# Fitting a nanobody to the helical face of a bacterial cytochrome c

The surface this nanobody covers on its target, a bacterial cytochrome c, consists of short helical stretches and neighbouring loops. It is rich in alanine, with leucine, methionine and a few polar side chains mixed in.

Target sequence: MTRHVVTLALLLASPLAFAQDQGKALYTANCMACHGAKGDGNGPAAIALDPKPRSFSDAAFWEGKTNEDIKKVIKTGKPGTAMAPFPQLSDADVAALTTYLRTFEPKP

Starting nanobody: QVQLVESGGGLVQPGRSLRLSCAASGYTYPIIYTAWYRQAPGKQRELVASILSIGITSYADSVKGRFTISRDNGKNTVYLQMNSLKPEDTAVYYCNVNAGNYWGQGTQVTVSS

All binding effects and structures described here come from computational prediction, and none from measurement at the bench. Numbering runs sequentially along each chain instead of following an antibody scheme. Mutations are always in the binder, and each variant is compared with the parent sequence, meaning the best design up to that point.

## CDR2 and the target loop at Leu49

Leu52→Asp replaces a leucine that rests against target Leu49. The predicted outcome for engagement of the target is a large loss. The nanobody can no longer be placed reliably, plausibly because a short, charged side chain makes a poor partner for leucine.

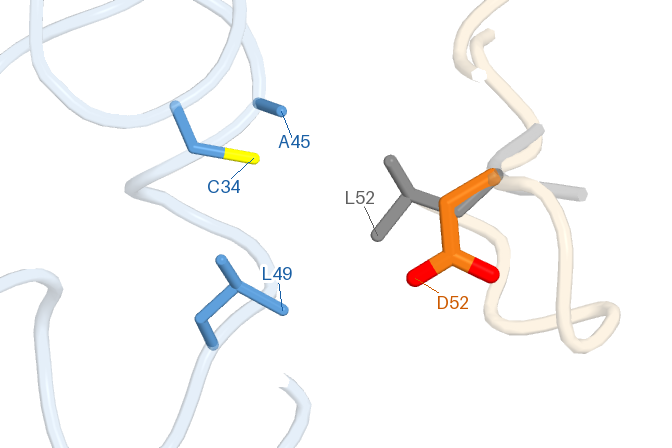
Leu52→Asp overlaid on the parent pose, with the old side chain gray, the new one orange, and target Cys34, Ala45 and Leu49 blue. Each close-up shows one of several predicted models, with close polar atoms joined by dashes; the text counts only contacts that most of the models share.

Leu52→Gln offers target Leu49 a neutral amide instead. This is expected to weaken the complex greatly. Again no dependable binding mode emerges, which suggests that charge is not the whole problem. Leu52 stays.

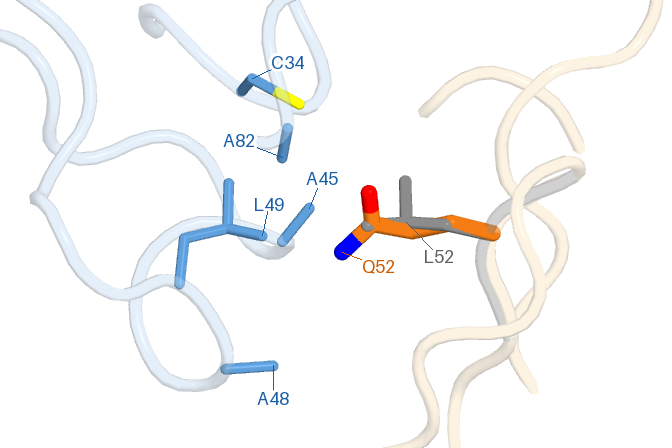
Leu52→Gln overlaid on the parent pose, near target Ala45, Ala48 and Leu49.

## CDR1 and CDR3 along the helices

Pro30→Arg changes a CDR1 residue that only grazes target Ala29, Asn30 and Gln88. Binding-wise, the variant is predicted to be improved, and it becomes the parent sequence. Arg30 brushes target Ala29, Pro85, Phe86 and Gln88. Its longer reach toward that loop may help, although such light contacts do not settle the cause.

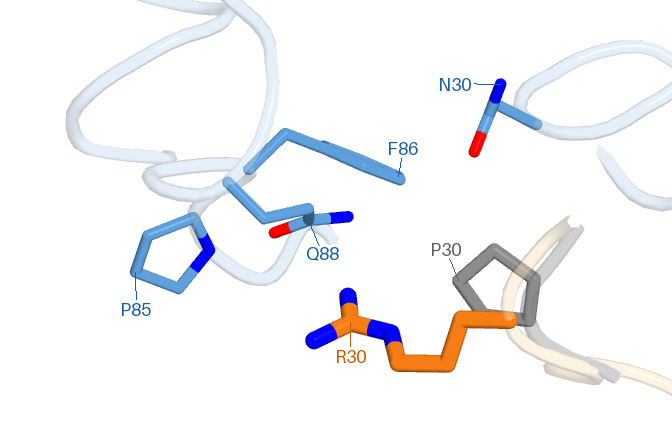
Pro30→Arg with target Asn30, Pro85, Phe86 and Gln88.

Tyr33→Phe removes the hydroxyl from a CDR1 ring lying against target Ala33, Pro44 and Ala45. Computed affinity stays about level with the parent. Phenylalanine covers the same residues, so the ring probably does most of the packing. The mutation is not carried forward.

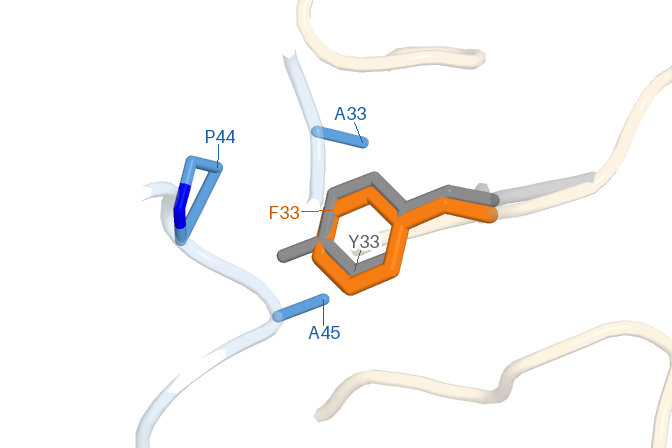
Tyr33→Phe with target Ala33, Pro44 and Ala45.

Asn98→Tyr alters a CDR3 residue that sits against target Ala29 and hydrogen-bonds to its backbone. The modelled verdict is detrimental. Tyrosine keeps the packing but loses the hydrogen bond, the likeliest cost. Elsewhere, binder Tyr29 gains contact with target Leu26, and binder Ile56 takes over from Leu52 against target Leu49.

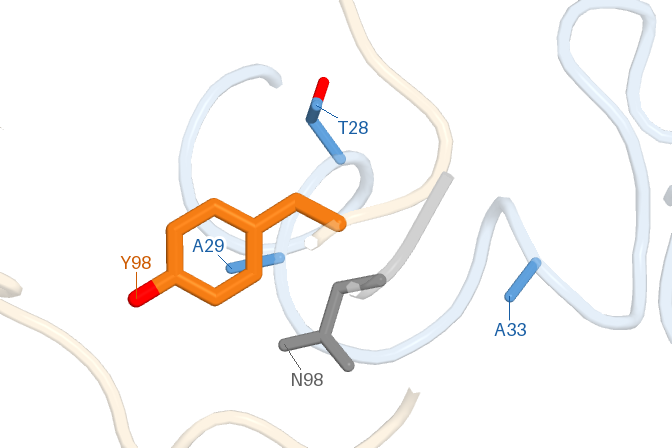
Asn98→Tyr with target Thr28, Ala29 and Ala33.

## The CDR2 and CDR1 flanks

Ile56→Pro replaces a CDR2 residue in faint contact with target Ala48 and Leu49. The predicted result for target engagement is a loss. Proline skims only Ala48. Binder Tyr27 gains a hydrogen bond to the target's Ala29 backbone and binder Tyr29 meets target Leu26 and Asn30, while binder Ile32 and Asn98 lose their packing against target Asn30 and Ala29, respectively. Proline's constrained backbone may shift how the whole nanobody sits.

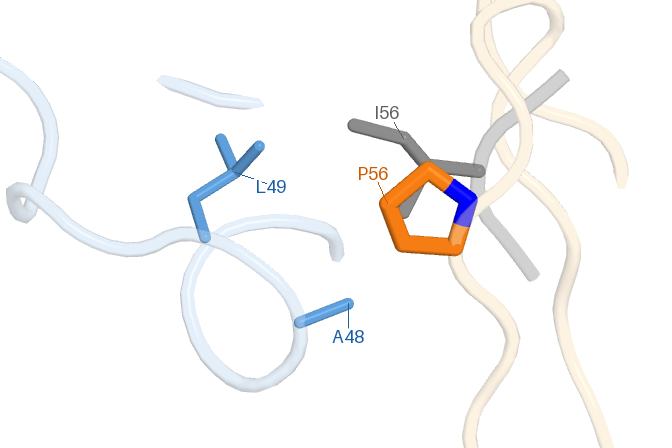
Ile56→Pro with target Ala48 and Leu49.

Tyr29→Phe takes the hydroxyl off the CDR1 tyrosine that leans on target Ala29. Expect a weaker complex here. The ring still meets Ala29, but binder Ile32 loses target Asn30, and binder Asn98 loses its packing against target Ala29. The hydroxyl may help seat the loops, though it has no evident hydrogen bond to the target.

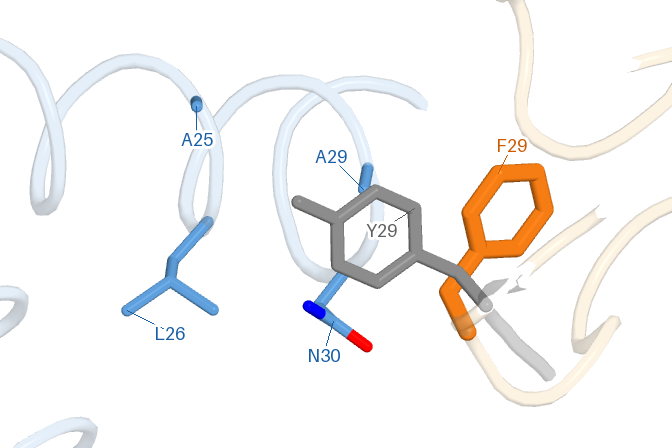
Tyr29→Phe with target Ala25, Leu26, Ala29 and Asn30.

Ile54→Phe enlarges the CDR2 side chain that contacts target Ala82. In terms of predicted binding, the variant is impaired. Phenylalanine still reaches Ala82, and binder Ile56 gains packing against target Ala48, so the contacts do not explain the drop. A flat ring may simply fit less well than a branched chain.

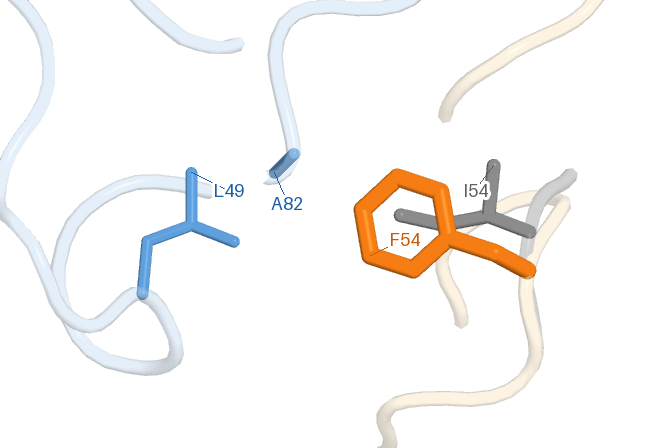
Ile54→Phe with target Leu49 and Ala82.

Thr57→Ile changes a CDR2 residue that just brushes target Ala48. Modelled affinity holds roughly level, and the parent keeps threonine. Isoleucine makes no lasting contact with the target, so its added hydrophobic surface presumably goes unused.

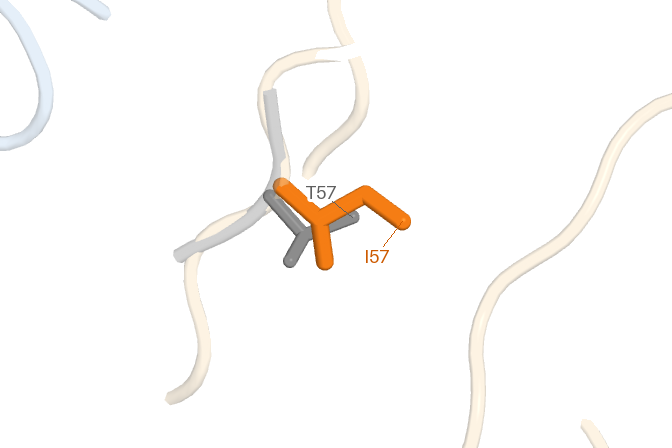
Thr57→Ile, with no target residue near enough to be drawn.

Tyr29→Leu swaps the ring beside target Ala29 for an aliphatic side chain. The computed verdict is unfavorable. Leucine retains the Ala29 contact, leaving no obvious explanation, but hydrophobicity alone appears insufficient to stand in for tyrosine.

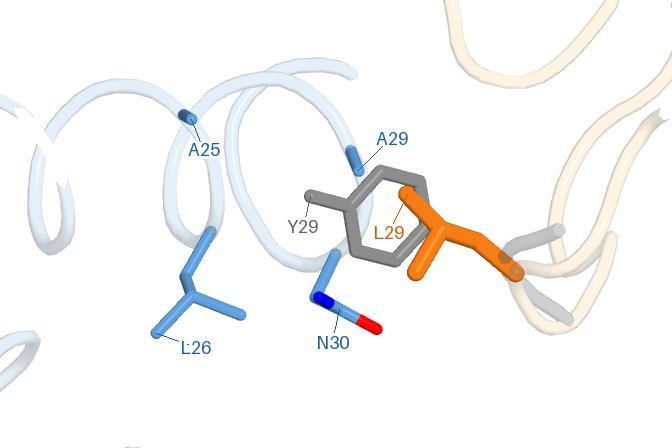
Tyr29→Leu with target Ala25, Leu26, Ala29 and Asn30.

## The helical surface from target Thr28 to Ala45

Tyr33→His changes the ring that covers target Ala33, Pro44 and Ala45. The predicted effect on engagement is a severe loss. No trustworthy pose is found, and a smaller, more polar ring is probably a poor match for this nonpolar patch.

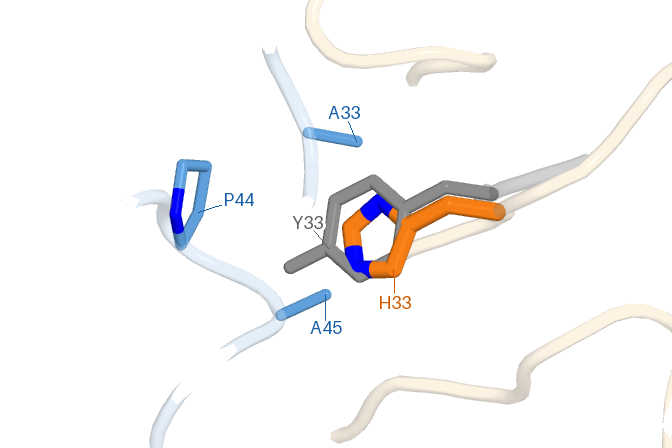
Tyr33→His with target Ala33, Pro44 and Ala45.

Gly100→Gln adds a side chain at a CDR3 position that has no consistent contact with the target. The mutation is expected to strengthen the complex, and it joins Arg30 in the parent sequence. Gln100 settles against target Thr28 and Ala29, probably extending the interface over helical surface that glycine cannot reach.

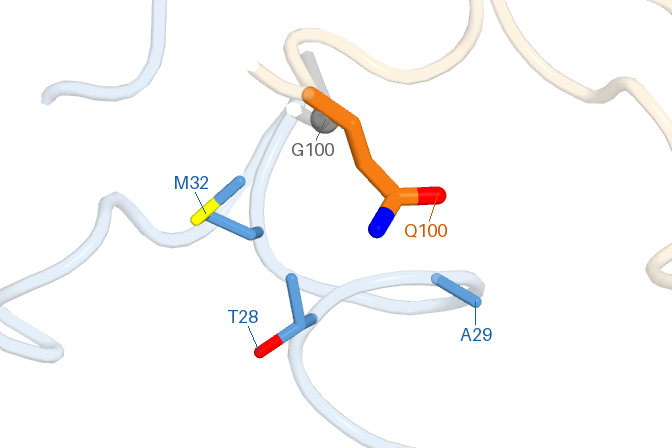
Gly100→Gln with target Thr28, Ala29 and Met32.

Tyr33→Ile puts a branched aliphatic group where the ring meets target Ala33, Pro44 and Ala45. As for binding, this variant is predicted to be badly impaired. It has no reliable placement on the target. Since isoleucine is hydrophobic too, the patch seems to need the breadth and shape of a six-membered aromatic ring.

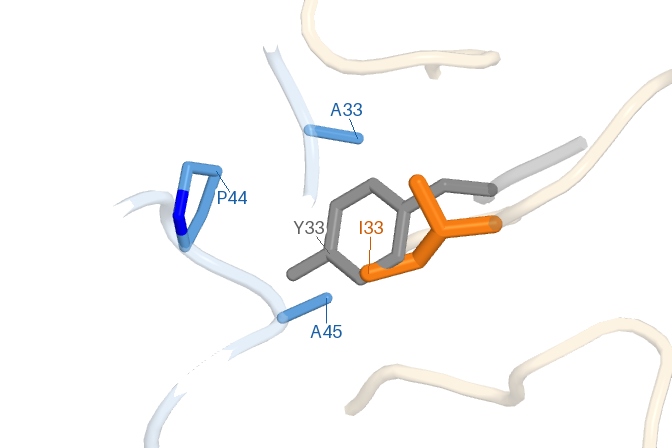
Tyr33→Ile with target Ala33, Pro44 and Ala45.

Tyr33→Phe, now in the parent carrying Gln100, again trims the side chain facing target Ala33, Pro44 and Ala45. Predicted affinity falls relative to that parent. The ring's contacts persist, while binder Tyr27 and Gln100 gain hydrogen bonds to the backbone of target Ala29 and Thr28, respectively. These contacts do not account for the decline, but it suggests that a mutation tolerated in one background can be costly in another.

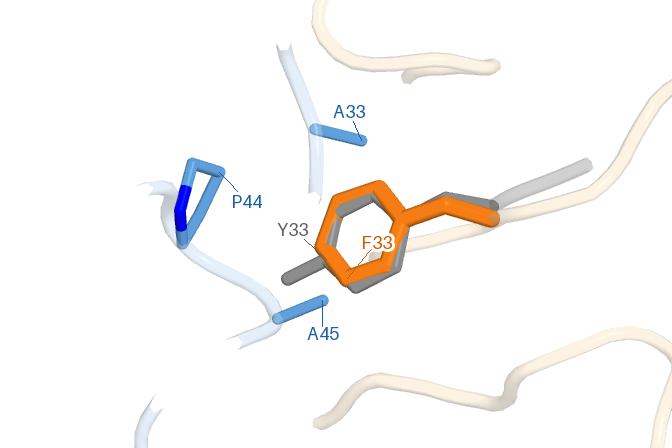
Tyr33→Phe beside target Ala33, Pro44 and Ala45.

Gln100→Leu replaces the amide side chain lying along target Thr28 and Ala29. The prediction marks it as detrimental. Leucine keeps only Thr28, and binder Ile32 loses target Asn30, although binder Tyr27 gains a hydrogen bond to the target's Ala29 backbone and binder Tyr29 reaches target Leu26. Glutamine's length and polar tip may suit this partly polar site better.

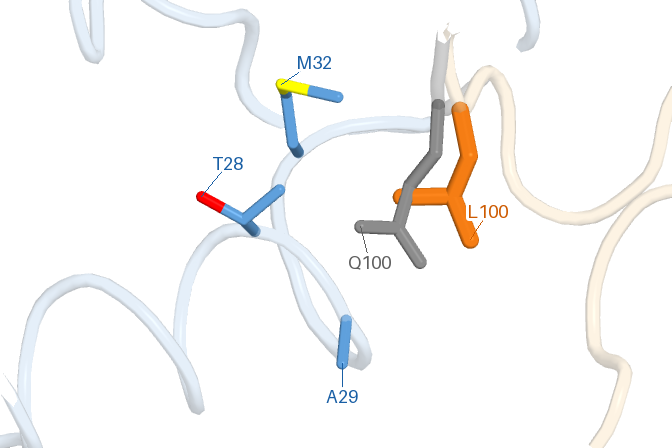
Gln100→Leu with target Thr28, Ala29 and Met32.

## The contacts at target Ala29 and Leu49

Tyr29→Gly removes the side chain resting on target Ala29 altogether. The computed outcome for engagement is a loss. Glycine holds no stable contact with the target, and it may also make CDR1 more flexible.

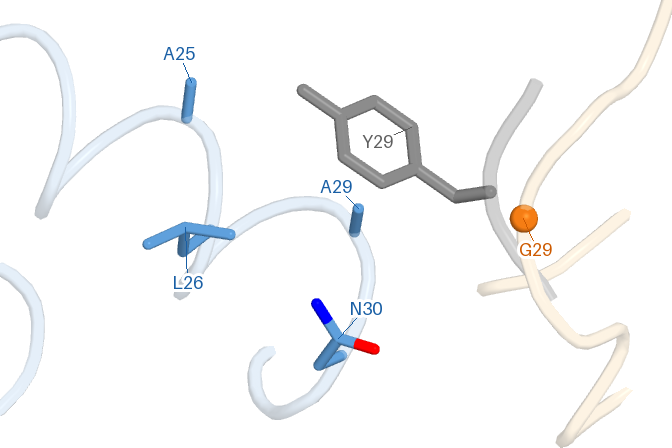
Tyr29→Gly with target Ala25, Leu26, Ala29 and Asn30.

Leu52→Phe exchanges the leucine against target Leu49 for a larger hydrophobic residue. The complex is expected to be much weaker. With no convincing pose, new contacts cannot be assigned, but the rigid ring may be too bulky for a space that suits leucine.

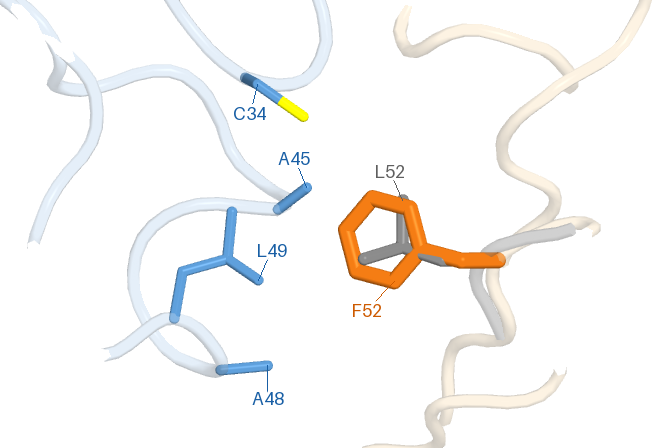
Leu52→Phe overlaid on the parent pose, near target Cys34, Ala45, Ala48 and Leu49.

## The interface as a whole

The best design overall is Pro30→Arg + Gly100→Gln. It is predicted to bind far better than the starting nanobody, and its interface is modelled with confidence.

Final sequence: QVQLVESGGGLVQPGRSLRLSCAASGYTYRIIYTAWYRQAPGKQRELVASILSIGITSYADSVKGRFTISRDNGKNTVYLQMNSLKPEDTAVYYCNVNAQNYWGQGTQVTVSS

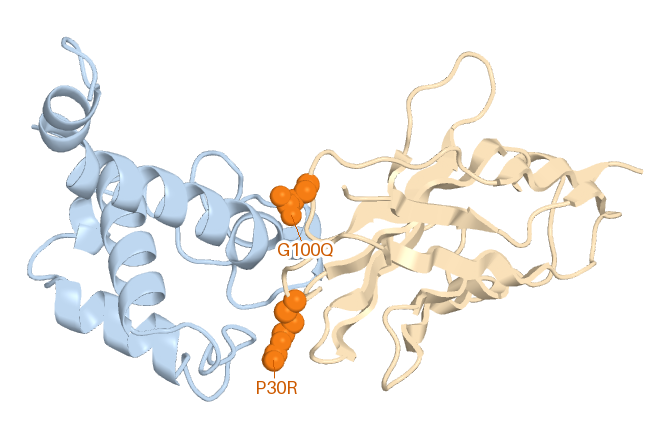
The whole final complex, with the target pale blue, the binder pale orange, and side chains that differ from the start as orange spheres.

The predictions favor a binder that matches this target's small nonpolar patches closely in shape. The most sensitive positions tested are binder Tyr33, whose ring covers target Ala33, Pro44 and Ala45, and binder Leu52, a medium-sized aliphatic partner for target Leu49. Around target Ala29, they favor the binder's full Tyr29 side chain, the backbone hydrogen bond made by Asn98, and Gln100 reaching across to target Thr28. They also prefer binder Ile54 against target Ala82, and arginine over proline at binder position 30. Binder Ile32 (against target Asn30) and Ala99 (against target Ala33 and Pro44) complete the interface, though no variant probes them.

The predictions weigh most heavily against Asp, Gln or Phe at binder position 52 and His or Ile at 33. They also discourage dropping the hydroxyl from Tyr29 or, in the final background, Tyr33, along with smaller residues at 29, the aromatic replacements at 54 and 98, proline at 56 and leucine at 100. What they reward is keeping the established contacts while placing long, polar side chains at positions 30 and 100, where the starting binder makes little or no contact.